# Fitting an antibody Fv to a mixed aromatic and charged site on lipoate–protein ligase

This site on a bacterial lipoate–protein ligase posed a problem of mixed chemistry. Exposed phenylalanines and glycine-rich loops lay among lysines and acidic residues, so a binder had to cover nonpolar surface without burying unpartnered charges. None of these antibodies was made or assayed, and all structures and binding effects are predictions.

Target sequence: MHGEYKVPGGKLVVVDLEVKDGLLADVRLSGDFFLEPPEALDDINASLCGLPAESDETSIAAAVARALPSGAELFGFSPEAVAVTVRRALA

Starting Fv: VH: EVQLQQSGPELEKPGASVKISCMASGYTFTDYAINWVKQSNGKSLEWIGNIYPRLDIIRYNQKFKDKATLTVDKSSSTAYMQLKSLTSEDSAVYYCARQDVRRPGEDAFDYWGQGTSVTVSS VL: DIVMTQSPATLSVTPGDRVSLSCRASQSIDTDLHWYQQKSHESPRLLIKYNSPTGIPSRFSGSGSGSDFTLSINSVEPEDVGVYYCQNDYTVVKTFGSGTKLEIK

Numbering is sequential along each chain, with no antibody scheme applied. Binder residues are marked heavy-chain or light-chain, and all others belong to the target. Each round began from the reference, the best design up to that point.

## CDR-H2 and CDR-L3 around Asp32 and Phe34

Round 1 made heavy-chain Y52W+L55R+R102E. The tyrosine had rested on Phe34, the leucine on Glu36 and Pro38, and the CDR-H3 arginine on Phe75. The combination was predicted to impair binding severely. No reliable binding geometry emerged, so the loss could not be traced to any one change.

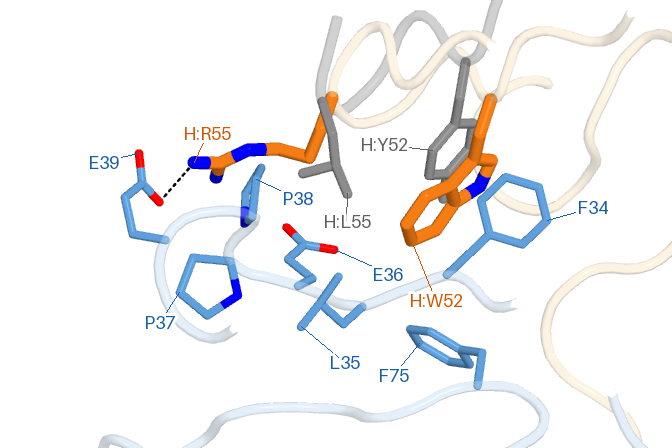
Heavy-chain L55R and Y52W near target Phe34, Glu36, Pro38 and Phe75, with old side chains gray, new ones orange and target residues blue. The close-ups each come from a single predicted structure, whose polar contacts are dashed; a bond that most other predictions lack is treated as absent in the text.

Round 2 tried light-chain D89Q in CDR-L3, where the aspartate had paired with Lys11 while lying near the like-charged Asp32. The change was predicted to be neutral and was not kept. Glutamine only grazed both residues, so relief from repulsion may have offset the lost salt bridge.

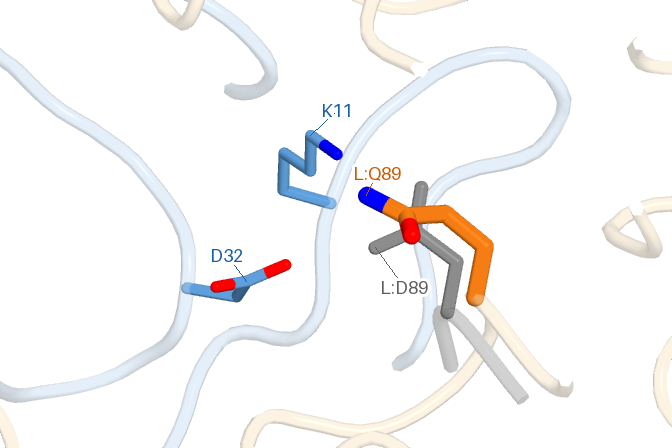
Light-chain D89Q beside target Lys11 and Asp32.

Round 3 introduced heavy-chain I57E at a CDR-H2 position lying against Phe34. The modelled interaction got stronger, and this became the reference. Glutamate kept the Phe34 contact, while nearby heavy-chain Arg59 gained a salt bridge to Asp32. The acid may have helped orient that arginine, although the same bridge had appeared in round 2 without benefit.

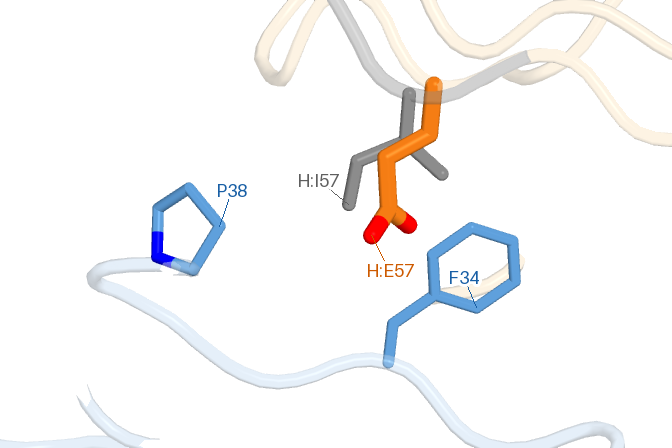
Heavy-chain I57E with target Phe34 and Pro38.

## The loops facing Phe75 and Pro38

Round 4 combined heavy-chain R102I+P104I with light-chain D32S. The arginine had touched Phe75, the proline Lys11 and Gly76, and the CDR-L1 aspartate had paired with Lys6. The set was predicted to be deleterious. Heavy-chain Ile102 still met Phe75 and heavy-chain Ile104 reached Gly9 and Gly76, but the serine scarcely reached Lys6. Losing that charge pair plausibly contributed.

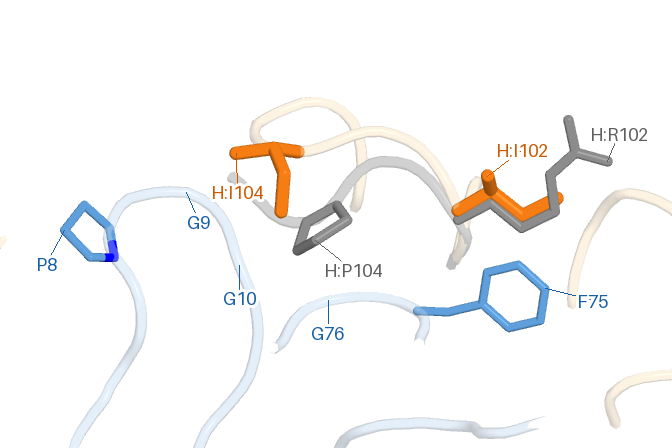
Heavy-chain P104I and R102I near target Gly9, Phe75 and Gly76.

Round 5 joined heavy-chain L55N to light-chain S52K. The leucine had leaned on Glu36 and Pro38, whereas the CDR-L2 serine had no lasting contact. The pair was predicted to improve binding and was carried forward. Asparagine kept Pro38, and the lysine found no steady partner. Heavy-chain Tyr52 gained a hydrogen bond to Glu36, and heavy-chain Arg59 traded its Asp32 bridge for a bond to the Gly31 backbone. A polar neighbour probably suited Glu36 better than leucine, though neither change was tested alone.

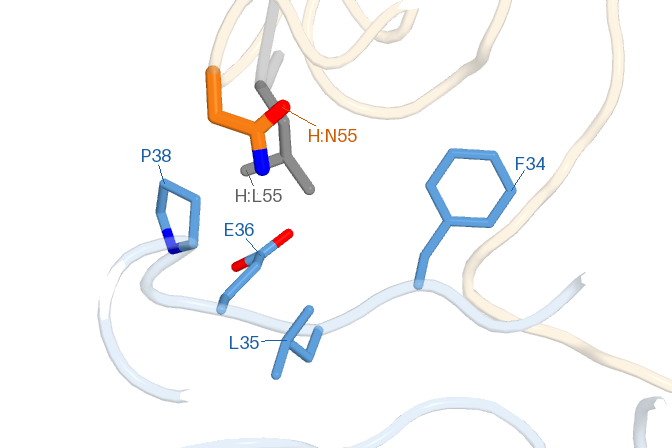
Heavy-chain L55N among target Phe34, Leu35, Glu36 and Pro38.

Round 6 made heavy-chain R59N+R102Y with light-chain T91F. Heavy-chain Arg59 had touched Phe34 and bonded to the Gly31 and Phe33 backbone, while heavy-chain Arg102 by now paired with Glu73 besides covering Phe75. The threonine had only brushed Leu12 and Asp32. The modelled interaction became far weaker. No dependable pose remained, and removing both arginines' polar contacts was one possible cause.

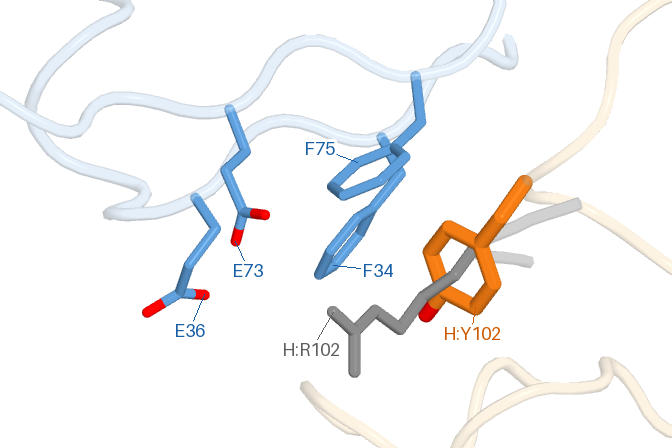
Heavy-chain R102Y with target Phe34, Glu36, Glu73 and Phe75.

Round 7 tested heavy-chain P104Y, replacing a CDR-H3 proline that lay against Lys11, Phe75 and Gly76. This was predicted to impair binding. Tyrosine spread over Val7, Gly9, Gly10 and Gly76 and hydrogen-bonded to the Phe77 backbone. However, heavy-chain Tyr52 lost Glu36 and light-chain Asp32 lost its Lys6 bridge, suggesting that in this background the ring fitted at a cost elsewhere.

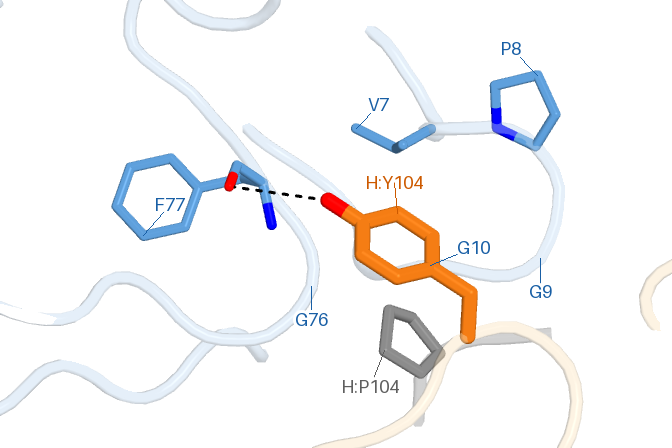
Heavy-chain P104Y with target Val7 to Gly10, Gly76 and Phe77.

## The surface from Lys11 to Glu36

Round 8 made heavy-chain A33L in CDR-H1, where alanine had no persistent target contact. Predicted binding stayed about level, and the reference was retained. Leucine reached Asp32, but the Fv shifted, taking heavy-chain Tyr52 off Phe34 and Glu36 while heavy-chain Glu57 paired with Arg28. Gains and losses apparently cancelled.

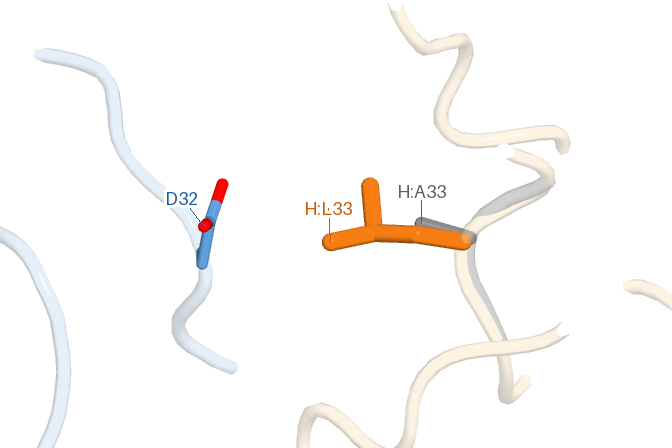
Heavy-chain A33L beside target Asp32.

Round 9 paired heavy-chain D107E with light-chain Y90R. The aspartate had formed a salt bridge with Lys11, and the tyrosine had lain along Lys6. Together they were predicted to be strongly deleterious. In a displaced pose, glutamate kept Lys11 but approached Asp32, and arginine sat against Lys6. Like-charge repulsion at either place could have been responsible.

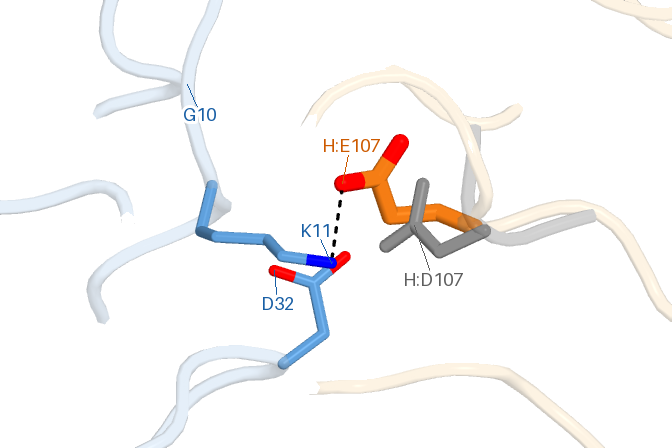
Heavy-chain D107E near target Gly10, Lys11 and Asp32.

Round 10 tested heavy-chain R102V alone, removing the arginine that engaged Glu73 and Phe75. The modelled interaction weakened sharply. Valine settled on Phe34 instead, the Fv moved, and CDR-H2 contacts with Glu36 disappeared. Arginine seemed to supply both reach and charge, which a short branched side chain lacks.

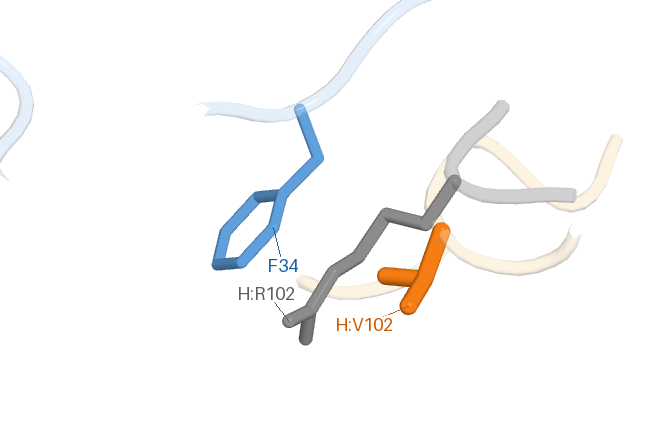
Heavy-chain R102V with target Phe34.

Round 11 made heavy-chain R54H, where the CDR-H2 arginine had lain against Glu36 and paired with its charge. The change was predicted to impair binding. Histidine met Phe34, Pro38 and the Leu35 backbone in a shifted pose, while heavy-chain Tyr52 left Phe34 and Glu36. A shorter, largely uncharged ring probably could not replace the salt bridge.

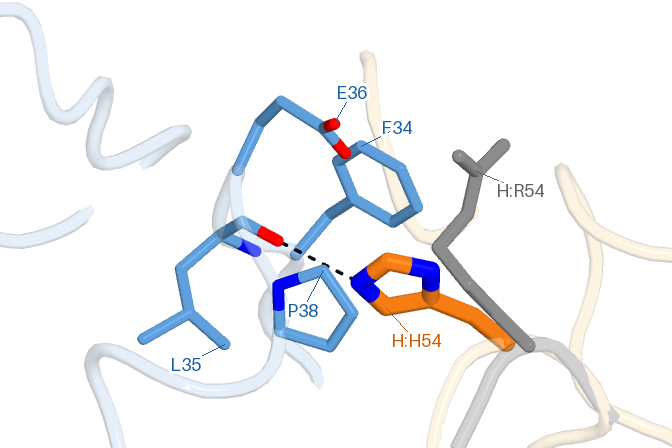
Heavy-chain R54H among target Phe34, Leu35, Glu36 and Pro38.

Round 12 combined heavy-chain Y52W+D107E with light-chain Y90P. The heavy-chain tyrosine had touched Phe34 and hydrogen-bonded to Glu36, the aspartate had paired with Lys11, and the light-chain tyrosine had covered Lys6. A large impairment of binding was predicted. Tryptophan contacted Phe34 and Phe75, and the other new residues kept their partners. Yet heavy-chain Pro104 lost Lys11 and Gly76, and light-chain Asp89 lost its Lys11 bridge, hinting that neighbouring contacts had been unseated.

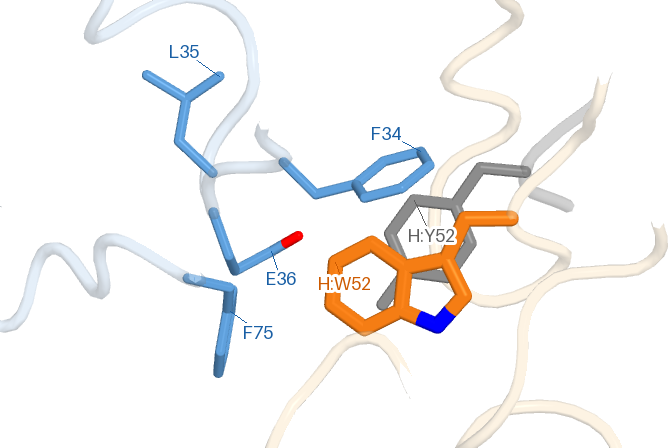
Heavy-chain Y52W near target Phe34, Leu35, Glu36 and Phe75.

## The light chain and CDR-H3 at Lys11 and Asp32

Round 13 made light-chain Y50A, trimming a CDR-L2 tyrosine that only skimmed Lys11. The modelled interaction got weaker. Alanine made no stable contact, and the Fv moved enough to pull heavy-chain Tyr52 off Phe34 and Glu36. The ring's slight target contact did not explain this, although it may have braced adjacent loops.

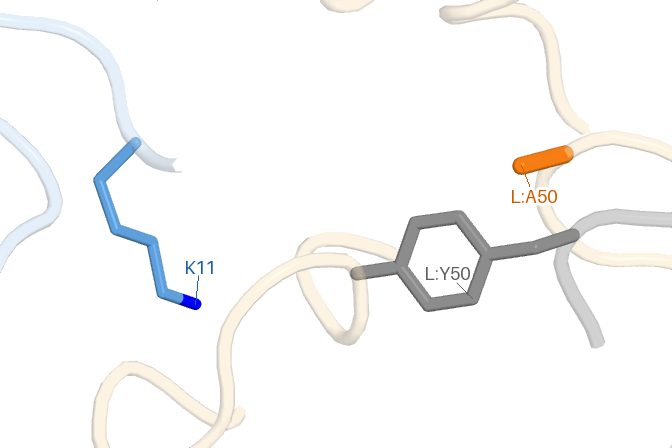
Light-chain Y50A with target Lys11.

Round 14 joined heavy-chain V101N to light-chain K94Y. Valine had sat against Phe34, and lysine had formed a salt bridge with Asp32. The pair was predicted to be highly deleterious. With the pose altered, asparagine only brushed Lys11, Asp32 and Phe34, and tyrosine offered Asp32 a hydrogen bond. Lost nonpolar packing, lost charge pairing or both were likely at fault.

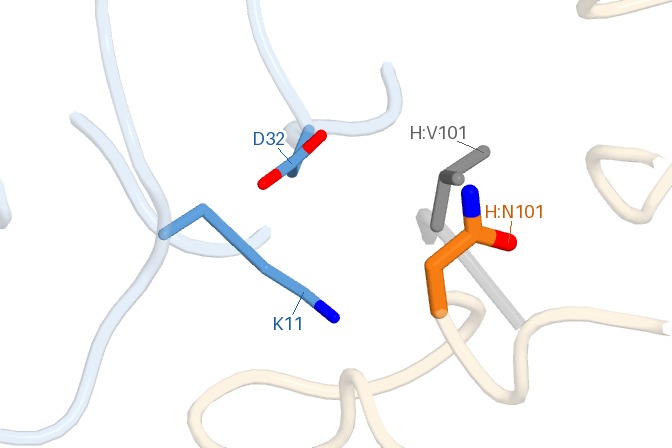
Heavy-chain V101N near target Lys11 and Asp32.

Round 15 made heavy-chain V101Y+R102Y, replacing the valine on Phe34 and the arginine on Glu73 and Phe75. The modelled interaction was much weaker. The Fv shifted, leaving the first tyrosine on Asp32 and the second hardly reaching Lys11. The rings apparently could not occupy the old residues' places against the phenylalanines.

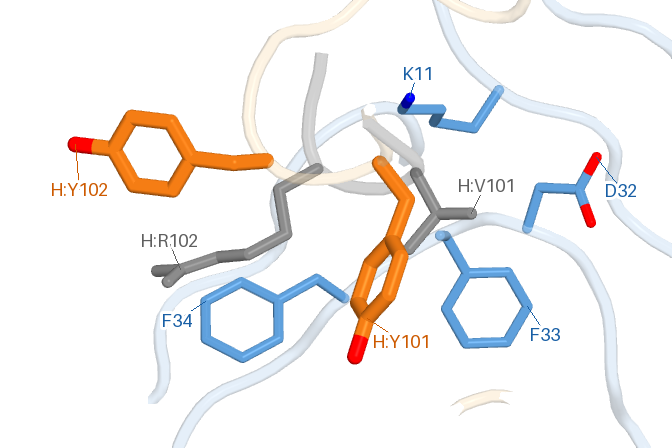
Heavy-chain V101Y and R102Y with target Lys11, Asp32, Phe33 and Phe34.

Round 16 combined heavy-chain D107N with light-chain D89Y+K94R. Both aspartates had paired with Lys11, and the lysine with Asp32. These changes were predicted to impair binding greatly. The Fv could not be placed with confidence, perhaps because Lys11 had been deprived of its acidic partners.

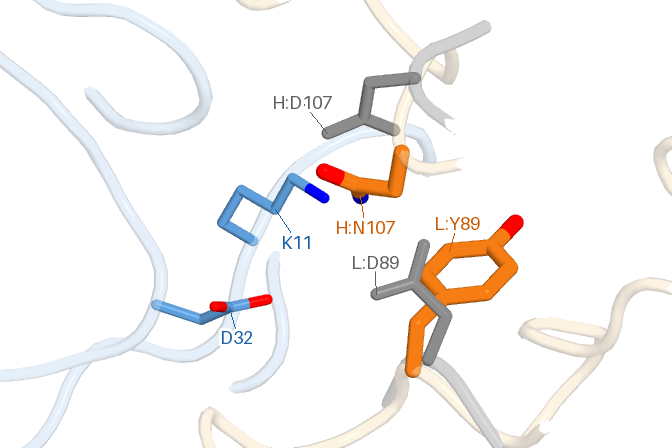
Heavy-chain D107N and light-chain D89Y, overlaid on the earlier pose, near target Lys11 and Asp32.

## CDR-H2 and the glycine loops

Round 17 made heavy-chain N55F+E57I with light-chain Y50R. Asparagine had touched Pro38, glutamate Phe34, and tyrosine, faintly, Lys11. The set was predicted to be neutral, so the reference stood. Phenylalanine covered Glu36, Pro37 and Pro38, and isoleucine met Phe34 and Pro38. Arginine bonded to the Gly10 backbone but lay near Lys6 and Lys11, where repulsion may have balanced the added packing.

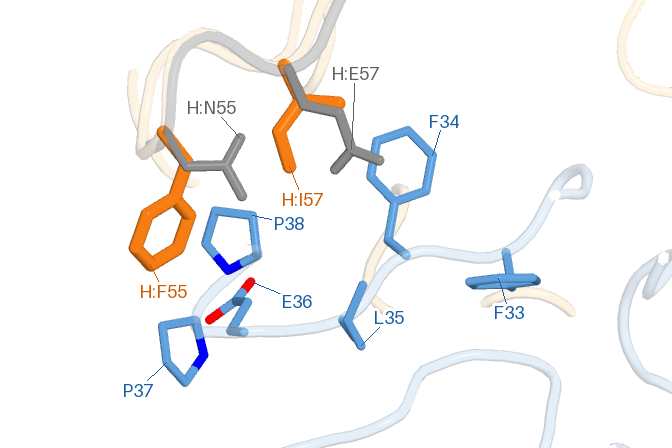
Heavy-chain N55F and E57I along target Phe33 to Pro38.

Round 18 combined heavy-chain Y52F+P104Y with light-chain V92I. Tyrosine had engaged Phe34 and Glu36, proline had touched Lys11, Phe75 and Gly76, and valine had rested on Gly31 and Asp32. The combination was predicted to be beneficial and became the reference. Phenylalanine contacted Phe34 and Phe75, isoleucine kept valine's partners, and the new tyrosine again covered Val7 and the glycines while bonding to the Phe77 backbone. Heavy-chain Asn55 took over hydrogen bonding to Glu36, heavy-chain Arg54 moved its salt bridge to Glu73, and light-chain Asp89 lost its Lys11 bridge. Since heavy-chain P104Y alone had been unfavourable, its companions evidently mattered. Phenylalanine, with no hydroxyl to satisfy, may have tolerated leaving Glu36 better than tyrosine had.

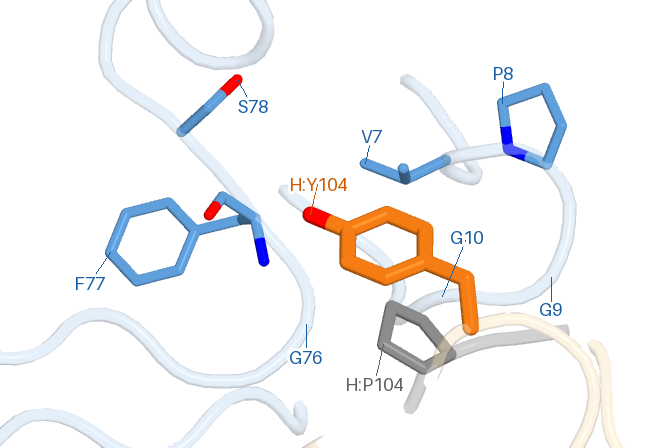
Heavy-chain P104Y with target Val7 to Gly10 and Gly76 to Ser78.

## The whole interface

The round 18 design was the best overall, with a confidently modelled interface and far stronger predicted binding than the start. It carried heavy-chain Y52F+L55N+I57E+P104Y and light-chain S52K+V92I.

Final Fv: VH: EVQLQQSGPELEKPGASVKISCMASGYTFTDYAINWVKQSNGKSLEWIGNIFPRNDEIRYNQKFKDKATLTVDKSSSTAYMQLKSLTSEDSAVYYCARQDVRRYGEDAFDYWGQGTSVTVSS VL: DIVMTQSPATLSVTPGDRVSLSCRASQSIDTDLHWYQQKSHESPRLLIKYNKPTGIPSRFSGSGSGSDFTLSINSVEPEDVGVYYCQNDYTIVKTFGSGTKLEIK

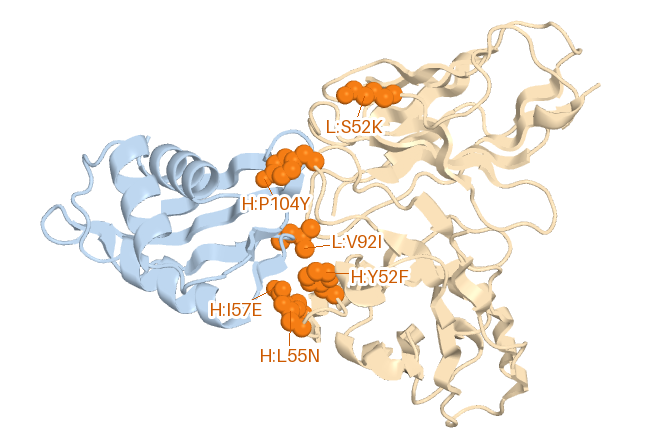
The final complex, with the target pale blue, the binder pale orange and side chains that differ from the start as orange spheres.

The predictions favored nonpolar cover for Phe34 and Phe75, supplied by heavy-chain Phe52 and a compact heavy-chain Val101. Around this core they favored long cationic side chains, with heavy-chain Arg54 near Glu36 and Glu73, heavy-chain Arg102 over Phe75, and heavy-chain Arg59 on the Gly31 and Phe33 backbone. Polar heavy-chain Asn55 and heavy-chain Glu57 suited the stretch from Leu35 to Pro38. Heavy-chain Tyr104 suited the glycine loops only alongside its companion changes.

On the charged side, the favored designs kept heavy-chain Asp107 paired with Lys11, light-chain Lys94 paired with Asp32, and light-chain Tyr90 against Lys6. Single changes argued against giving up the arginines at heavy-chain positions 54 and 102 or stripping the ring from light-chain Tyr50. Combined changes warned, less specifically, against crowding like charges, leaving Lys11 without an acid, and placing polar or bulky residues at heavy-chain position 101.